Fitting an antibody Fv to an acidic patch on an SCP2 domain

The site on this bacterial SCP2 domain-containing protein posed a mixed chemical problem. Glutamates, which are costly to pull out of water without a polar partner, lay beside an arginine, aromatic rings and a glycine-rich loop offering mostly backbone. All structures and binding effects described here were computed, and only experiments could confirm them.

Target sequence: MSEYTIAELLERMPEAFVPERAAGVNATVQLHLSGPGGGDWVITIANQQCKTEVGTIPNPNLTFLASAQDCLDIFTGKLDGMKAFMLGKLQLRGDMSLAMKLVSYFNVNRSF

Starting Fv: VH: QVQLQESGPGLVKPSETLSLTCTVSGFSDSKLPIHWVRQAPGKGLEWLGVIYGSGYTKYNTPFTSRLTISVDTSKNQFSLKLSSVTAADTAVYYCARRKDHALDHWGQGTLVTVSS VL: EIVLTQSPDFQSVTPKEKVTITCRASQSVSDYLHWYQQKPDQSPKLLIKHATTLESGIPSRFSGSGSGTDFTLTINSLEAEDAATYYCQQAIGSSRTFGQGTKLEIK

Here is the predicted structure of the unmutated complex.
């Protein structure tokens, strides 16, 4: 079991954000996370800055659906995102180009 | 066996800086977070903040302007500094190890009295 | 900030009776809710983690239940040594909040 919660990770996503990898990116990502510790979060990337907020937003560029544990594993590199998608552990709706790059915008090891 | 021990001056004058050290021994994973908690006499537990293995800190909101938590990883020593103290800062101060999201080992605590 | 409200603040109890302490969170903390026991002049001691999991070495008369916002600590047959103050703590994120505490005394 991860020492960190998904809420803990998402609180620190702005600190883990790598601005130089997101030049020109203006996007919103809706997370719908199931299971223990789950819930709804919005990741906003704009002007090479990132913020995360609890809740939902209309018309996100990408919707990311997974269990809270799988989401944590994807962002920490313990579960490959493409593999999770192929196995049905991750569902994606919207901007697939953004989906392919999303995890690369963050280096969560710097935050823990 | 994990052990934590707080140390520092027991008496601090108002307006000065309270400075404490937590020495941690008996575990090999120095990356687990360390939390600081205090308890005023006769009162409940008050969370002050946490430091992660990376050096990242998070402080309880009322303390963000006065509190500094730091680590010397070469000595497995954690420090707490609280500036501009008043009598309201009189408390027993604890450090505690976090594992599996819970505070599973606590130091014995050290009483700090703020008095002129 | 997530506020935890315990009930009752204080209870005088007879040995061998069942004791129930509640903790209510101002928003969901899932199962990231822990219980601590603090005896007079001692450090807090972890009793239950993740709402229901008894910490190693804690007597089986202690149990916990709940998830989300409503949690309960139960002592099934109170012993004299259980006279203490009990705290719940939420741990869903990086910050922590404690309940105000519930003091149990023996009649």

Numbering ran sequentially along each chain, and binder residues are marked heavy or light. In the starting model, heavy Arg98 formed salt bridges with target Glu3 and Glu8, while heavy Tyr52 lay against target Tyr4, Glu8, Arg12 and Phe112.

Mutant 1. Heavy Lys31→Asn, Tyr52→Arg and Lys99→Glu, with light Gly93→Ser, gave a large predicted loss against the start. The mutant could not be placed reliably on the target. Heavy Tyr52, in CDR-H2, had supplied broad packing and a hydrogen bond to target Glu8, whereas the other residues had only grazed the surface, making the tyrosine a plausible but unproven source of the loss.

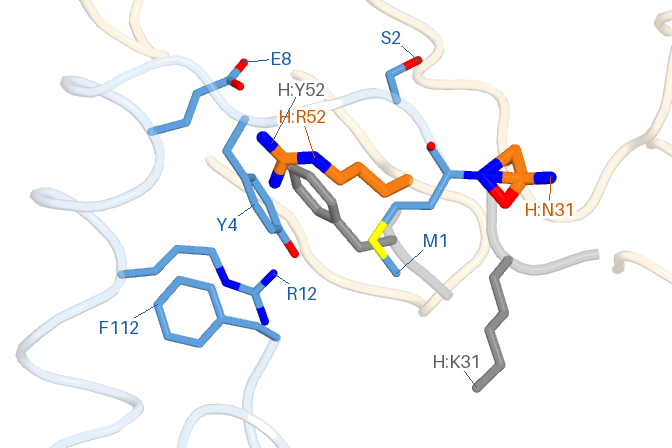
Heavy Tyr52→Arg and Lys31→Asn near target Tyr4, Glu8, Arg12 and Phe112, with old side chains gray, new ones orange and target residues blue. These views use one predicted model apiece and draw its polar contacts as dashes; the text follows the consensus of the predictions, so the two can differ.

Mutant 2. With light Gly93→Arg alone, the modelled interface deteriorated. This CDR-L3 glycine had brushed target Thr5, Glu8 and Glu11, and the arginine settled against target Ala7. The light chain gained some packing elsewhere, but heavy Tyr52 lost its packing with target Arg12 and Phe112, and heavy Ser54 its backbone hydrogen bond to the latter. Those losses may have outweighed the gains.

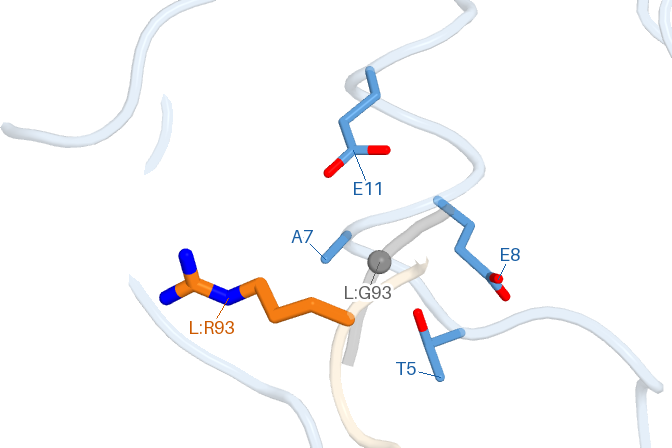
Light Gly93→Arg beside target Thr5, Ala7, Glu8 and Glu11.

Mutant 3. Combining heavy Ser30→Asp, Gly53→Leu and Arg98→Gly with light Gly93→Ser produced a steep predicted loss. No dependable binding geometry emerged. Of these residues, only heavy Arg98 in CDR-H3 had been closely engaged, and glycine could not replace its salt bridges to target Glu3 and Glu8, which probably contributed.

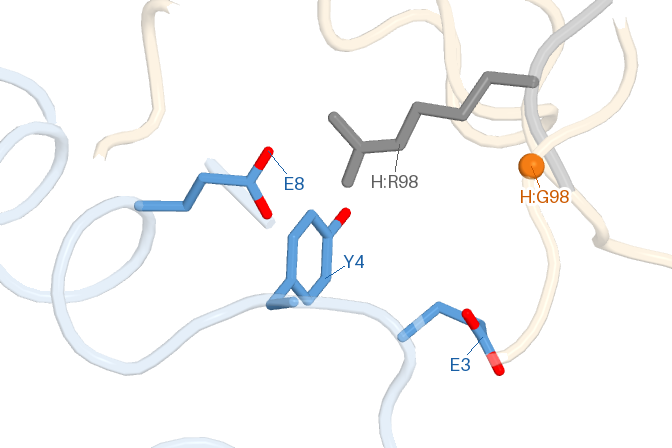
Heavy Arg98→Gly with target Glu3, Tyr4 and Glu8.

Mutant 4. After heavy Tyr52→Arg, Arg98→Asn and Asp100→Lys, plus light Ile92→Leu, the modelled interface deteriorated badly. Its arrangement became uncertain. Heavy Asp100 and light Ile92 had bonded through their backbones to target Glu3 and Thr5, respectively. New positive charges apparently could not compensate for removing the ring and the arginine that had met target Glu8.

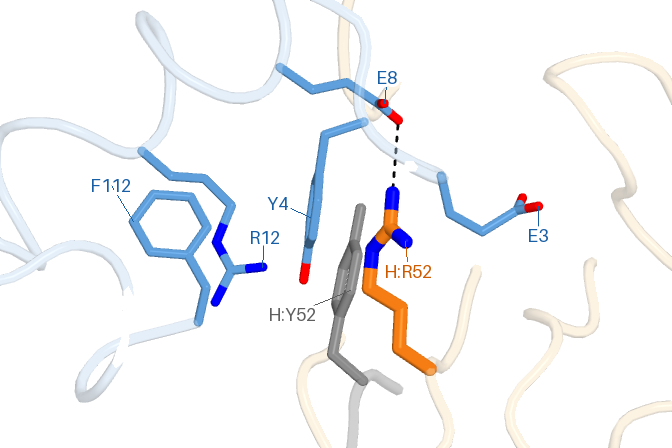
Heavy Tyr52→Arg among target Glu3, Tyr4, Glu8, Arg12 and Phe112.

Mutant 5. Heavy Ser54→Phe and Arg98→Lys, together with light Ile92→His and Gly93→Asn, brought a large predicted loss. The complex was left unresolved. Heavy Ser54 had sat against target Phe112, where a bulky ring might crowd it. Lysine kept the charge of heavy Arg98 but lacked its flat, hydrogen-bonding guanidinium group. Neither effect was tested separately.

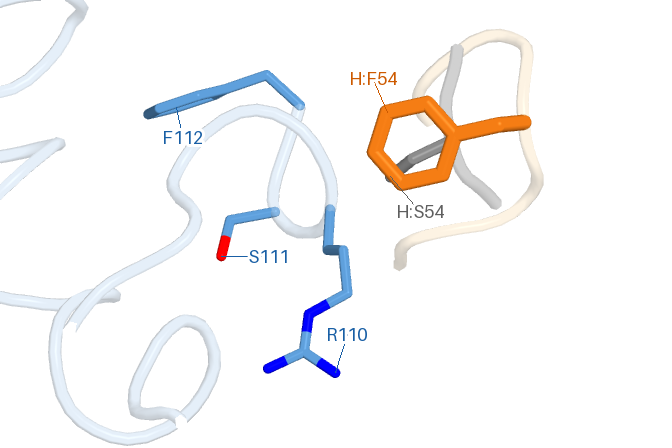
Heavy Ser54→Phe, overlaid on the earlier pose, near target Arg110, Ser111 and Phe112.

Mutant 6. Heavy Tyr52→Arg and Asp100→Lys were paired with light Gly93→Ser and Ser95→Ile, and the modelled interface deteriorated sharply. No trustworthy pose was found. The two light residues had contributed little contact, so suspicion again fell on heavy position 52, where arginine would remove the ring and put positive charge near target Arg12.

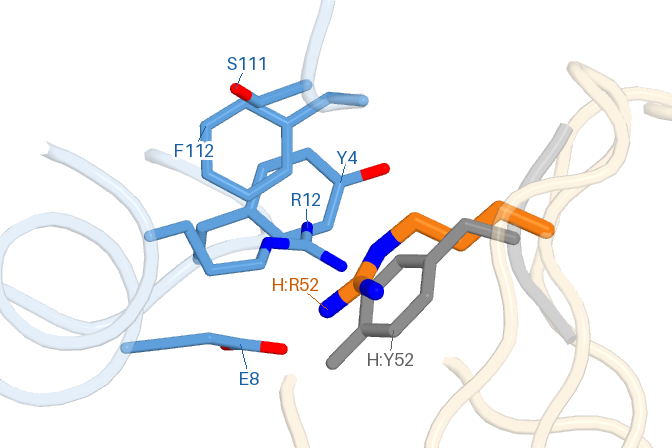
Heavy Tyr52→Arg, superposed on the earlier pose, with target Tyr4, Glu8, Arg12 and Phe112.

Mutant 7. Heavy Leu32→Glu, Tyr52→Pro and Gly53→Asp, with light Gly93→Glu, led to a major predicted loss. The Fv had no well-defined placement. Heavy Leu32 had rested against target Glu3, and light Gly93 near target Glu8 and Glu11, so the new carboxylates may have been repelled, compounding the removal of the tyrosine.

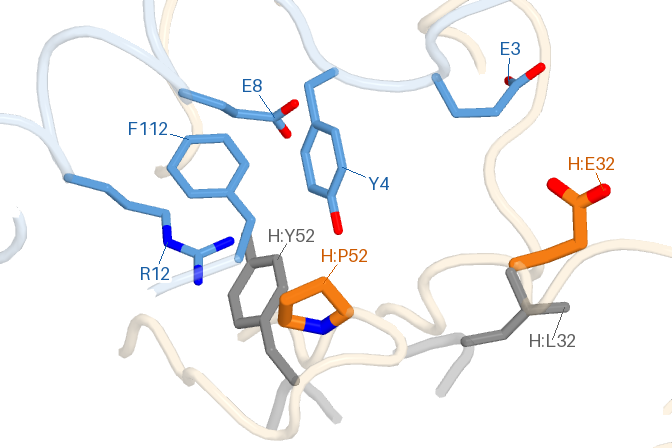
Heavy Tyr52→Pro and Leu32→Glu near target Glu3, Tyr4, Glu8 and Arg12.

Mutant 8. With heavy Tyr52→Phe and Tyr56→Phe and light Tyr32→Phe and Ser94→Arg, the modelled interface deteriorated greatly. New contacts could not be assigned. The rings survived, but the hydroxyls of heavy Tyr52 and light Ser94, which had bonded to target Glu8 and Glu11, did not. Either those bonds or the arginine's bulk could have mattered. The starting Fv remained the best design so far.

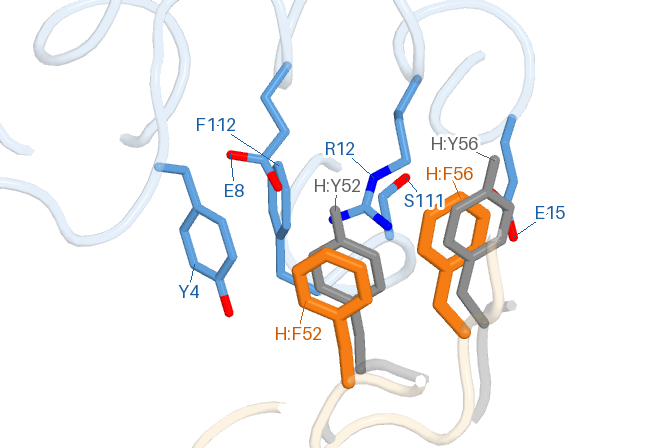
Heavy Tyr52→Phe and Tyr56→Phe, laid onto the earlier pose, beside target Tyr4, Glu8, Arg12 and Glu15.

Mutant 9. Heavy Tyr56→Asn and Asp100→Arg, with light Ser30→Tyr and Gly93→Arg, gave a predicted gain, and all four were carried forward. The pose shifted. In CDR-L1, light Ser30 had bonded to the backbone of target Gly37; the longer tyrosine lay across target Gly39, Asp40 and Val54 and bonded to the Asp40 backbone. Heavy Asn56 traded ring packing for a hydrogen bond to target Glu15, while both new arginines made only glancing contact. Elsewhere, heavy Lys58 gained a salt bridge to target Glu11, and light Asp31 and Tyr32 found target backbone partners, although CDR-H2 lost bonds to target Glu8 and Phe112. The broader light-chain footprint may have helped, but no single change could be credited.

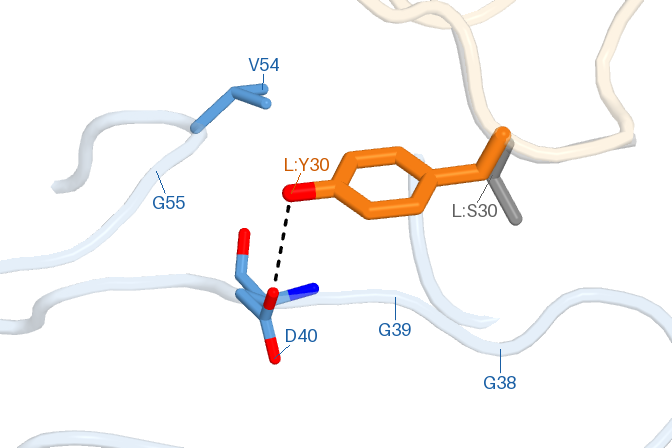
Light Ser30→Tyr, with the old binder laid onto the new pose, near target Gly39, Asp40 and Val54.

Mutant 10. Heavy Lys58→Tyr alone caused a large predicted loss against the new best design so far. No reliable complex remained. A neutral ring could not reproduce this CDR-H2 lysine's salt bridge to target Glu11, suggesting that the position suited a flexible cation or had little room for an aromatic group.

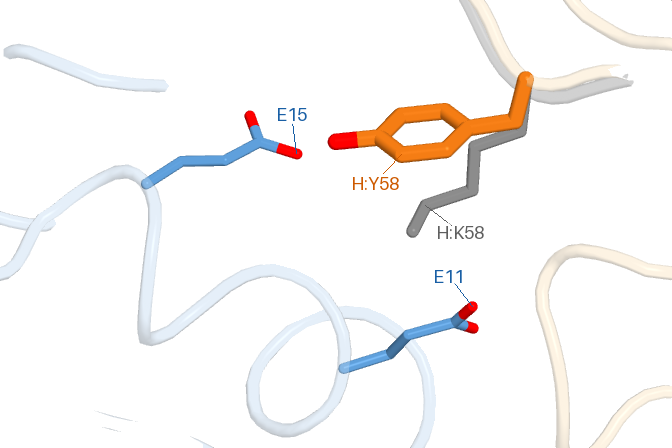
Heavy Lys58→Tyr, overlaid on the earlier pose, with target Glu11 and Glu15.

Mutant 11. Following heavy Asn56→Ser and Arg98→Gly and light Tyr30→Leu and Asp31→Glu, the modelled interface deteriorated severely. The docking was indeterminate. The original residues had made polar contacts with target Glu15, Glu8, Asp40 and Gly37, respectively, so both chains probably lost support at once.

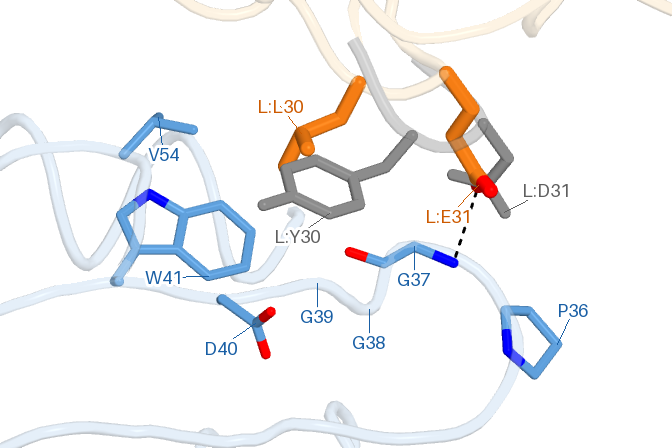
Light Tyr30→Leu and Asp31→Glu near target Gly37, Asp40, Trp41 and Val54.

Mutant 12. Heavy Tyr52→Ser by itself produced a large predicted loss. The tyrosine had leaned on target Arg12, whereas serine made no lasting contact. This isolated the position and suggested that a small hydroxyl-bearing residue could not supply the ring's reach and packing surface.

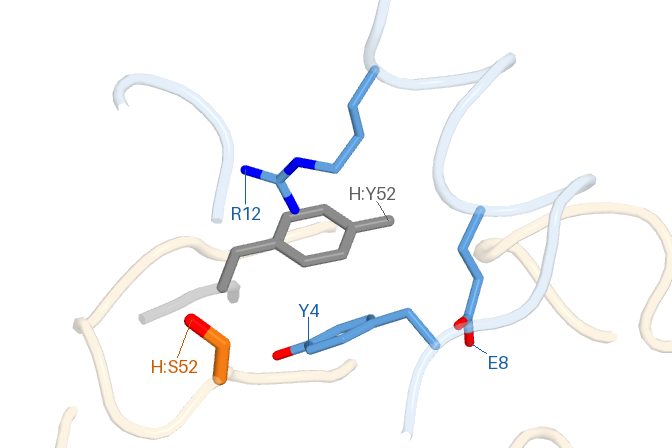
Heavy Tyr52→Ser beside target Tyr4, Glu8 and Arg12.

Mutant 13. With light Ser94→Leu alone, the modelled interface improved, and the change was kept. This CDR-L3 position gave up its side-chain hydrogen bond to target Glu11 but retained the backbone one, and leucine nestled against target Glu8, Glu11 and Arg12. Charged residues have hydrocarbon stems, and covering them probably helped. Light Tyr30 also reached target Trp41, and light Arg96 paired with target Glu8. Heavy Lys58 lost its salt bridge, so that bond appeared dispensable here.

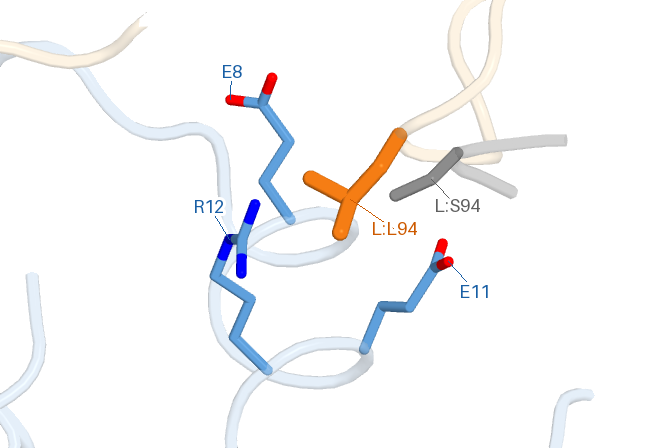
Light Ser94→Leu among target Glu8, Glu11 and Arg12.

Mutant 14. Heavy Pro33→Ile, Gly53→Pro, Lys58→Arg and Ala102→Gly yielded a predicted gain and became part of the best design so far. Where the lysine had only skimmed the target, heavy Arg58 formed salt bridges with target Glu11 and Glu15, about a helical turn apart, a span suited to guanidinium. The other three positions had lacked steady contact; now heavy Ile33 pressed against target Tyr4, heavy Pro53 grazed it and heavy Gly102 stayed clear. The light Arg96 salt bridge disappeared, and heavy Asp29 approached the like-charged target Glu3. The new pairing and packing plausibly outweighed these costs, though individual contributions were unknown.

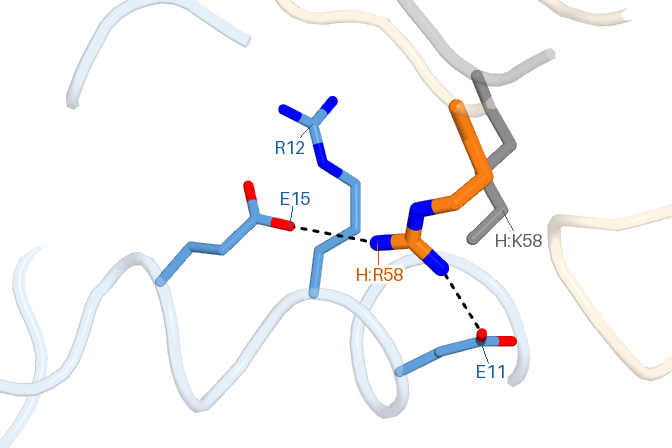
Heavy Lys58→Arg with target Glu11, Arg12 and Glu15.

Mutant 15. Heavy Arg98→Asn and Arg100→Tyr, with light Ile92→Thr and Leu94→Tyr, resulted in a steep predicted loss. No convincing pose survived. Heavy Arg98 had paired with target Glu8, and heavy Arg100 had by then bonded to target Gln69 and the backbone of target Ser2 and Tyr4. Light Ile92 had covered target Trp41, and light Leu94 the helix. Removing both cations while reshaping that packing probably disrupted too much.

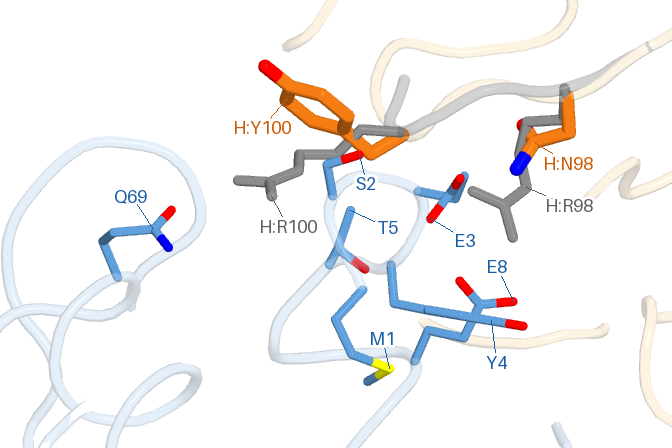
Heavy Arg100→Tyr and Arg98→Asn, superposed on the earlier pose, near target Ser2, Glu3, Tyr4, Glu8 and Gln69.

Mutant 14 was the best overall, with a confidently modelled interface and a large predicted gain over the start.

Final Fv: VH: QVQLQESGPGLVKPSETLSLTCTVSGFSDSKLIIHWVRQAPGKGLEWLGVIYPSGNTRYNTPFTSRLTISVDTSKNQFSLKLSSVTAADTAVYYCARRKRHGLDHWGQGTLVTVSS VL: EIVLTQSPDFQSVTPKEKVTITCRASQSVYDYLHWYQQKPDQSPKLLIKHATTLESGIPSRFSGSGSGTDFTLTINSLEAEDAATYYCQQAIRLSRTFGQGTKLEIK

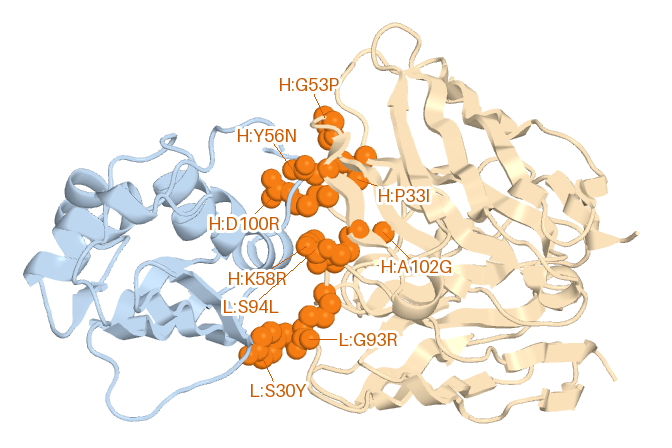
The final complex, with the target pale blue, the binder pale orange and side chains differing from the start as orange spheres.

The predictions favored well-placed arginines: heavy Arg58 facing target Glu11 and Glu15, heavy Arg98 at target Glu8, and heavy Arg100 along the target's N-terminal backbone. Around them, they favored tyrosine at heavy 52 and leucine at light 94 against the charged helix, the two choices best supported by single changes. Grouped changes also pointed to tyrosine at light 30 over the target's strands and aliphatic residues at heavy 33 and light 92 against target Tyr4 and Trp41, while light Asp31 and Tyr32 bonded to target backbone in the final model. The predictions disfavored shrinking heavy Tyr52, putting tyrosine at heavy 58, and combinations that replaced heavy Arg98 or introduced acids beside the target's glutamates.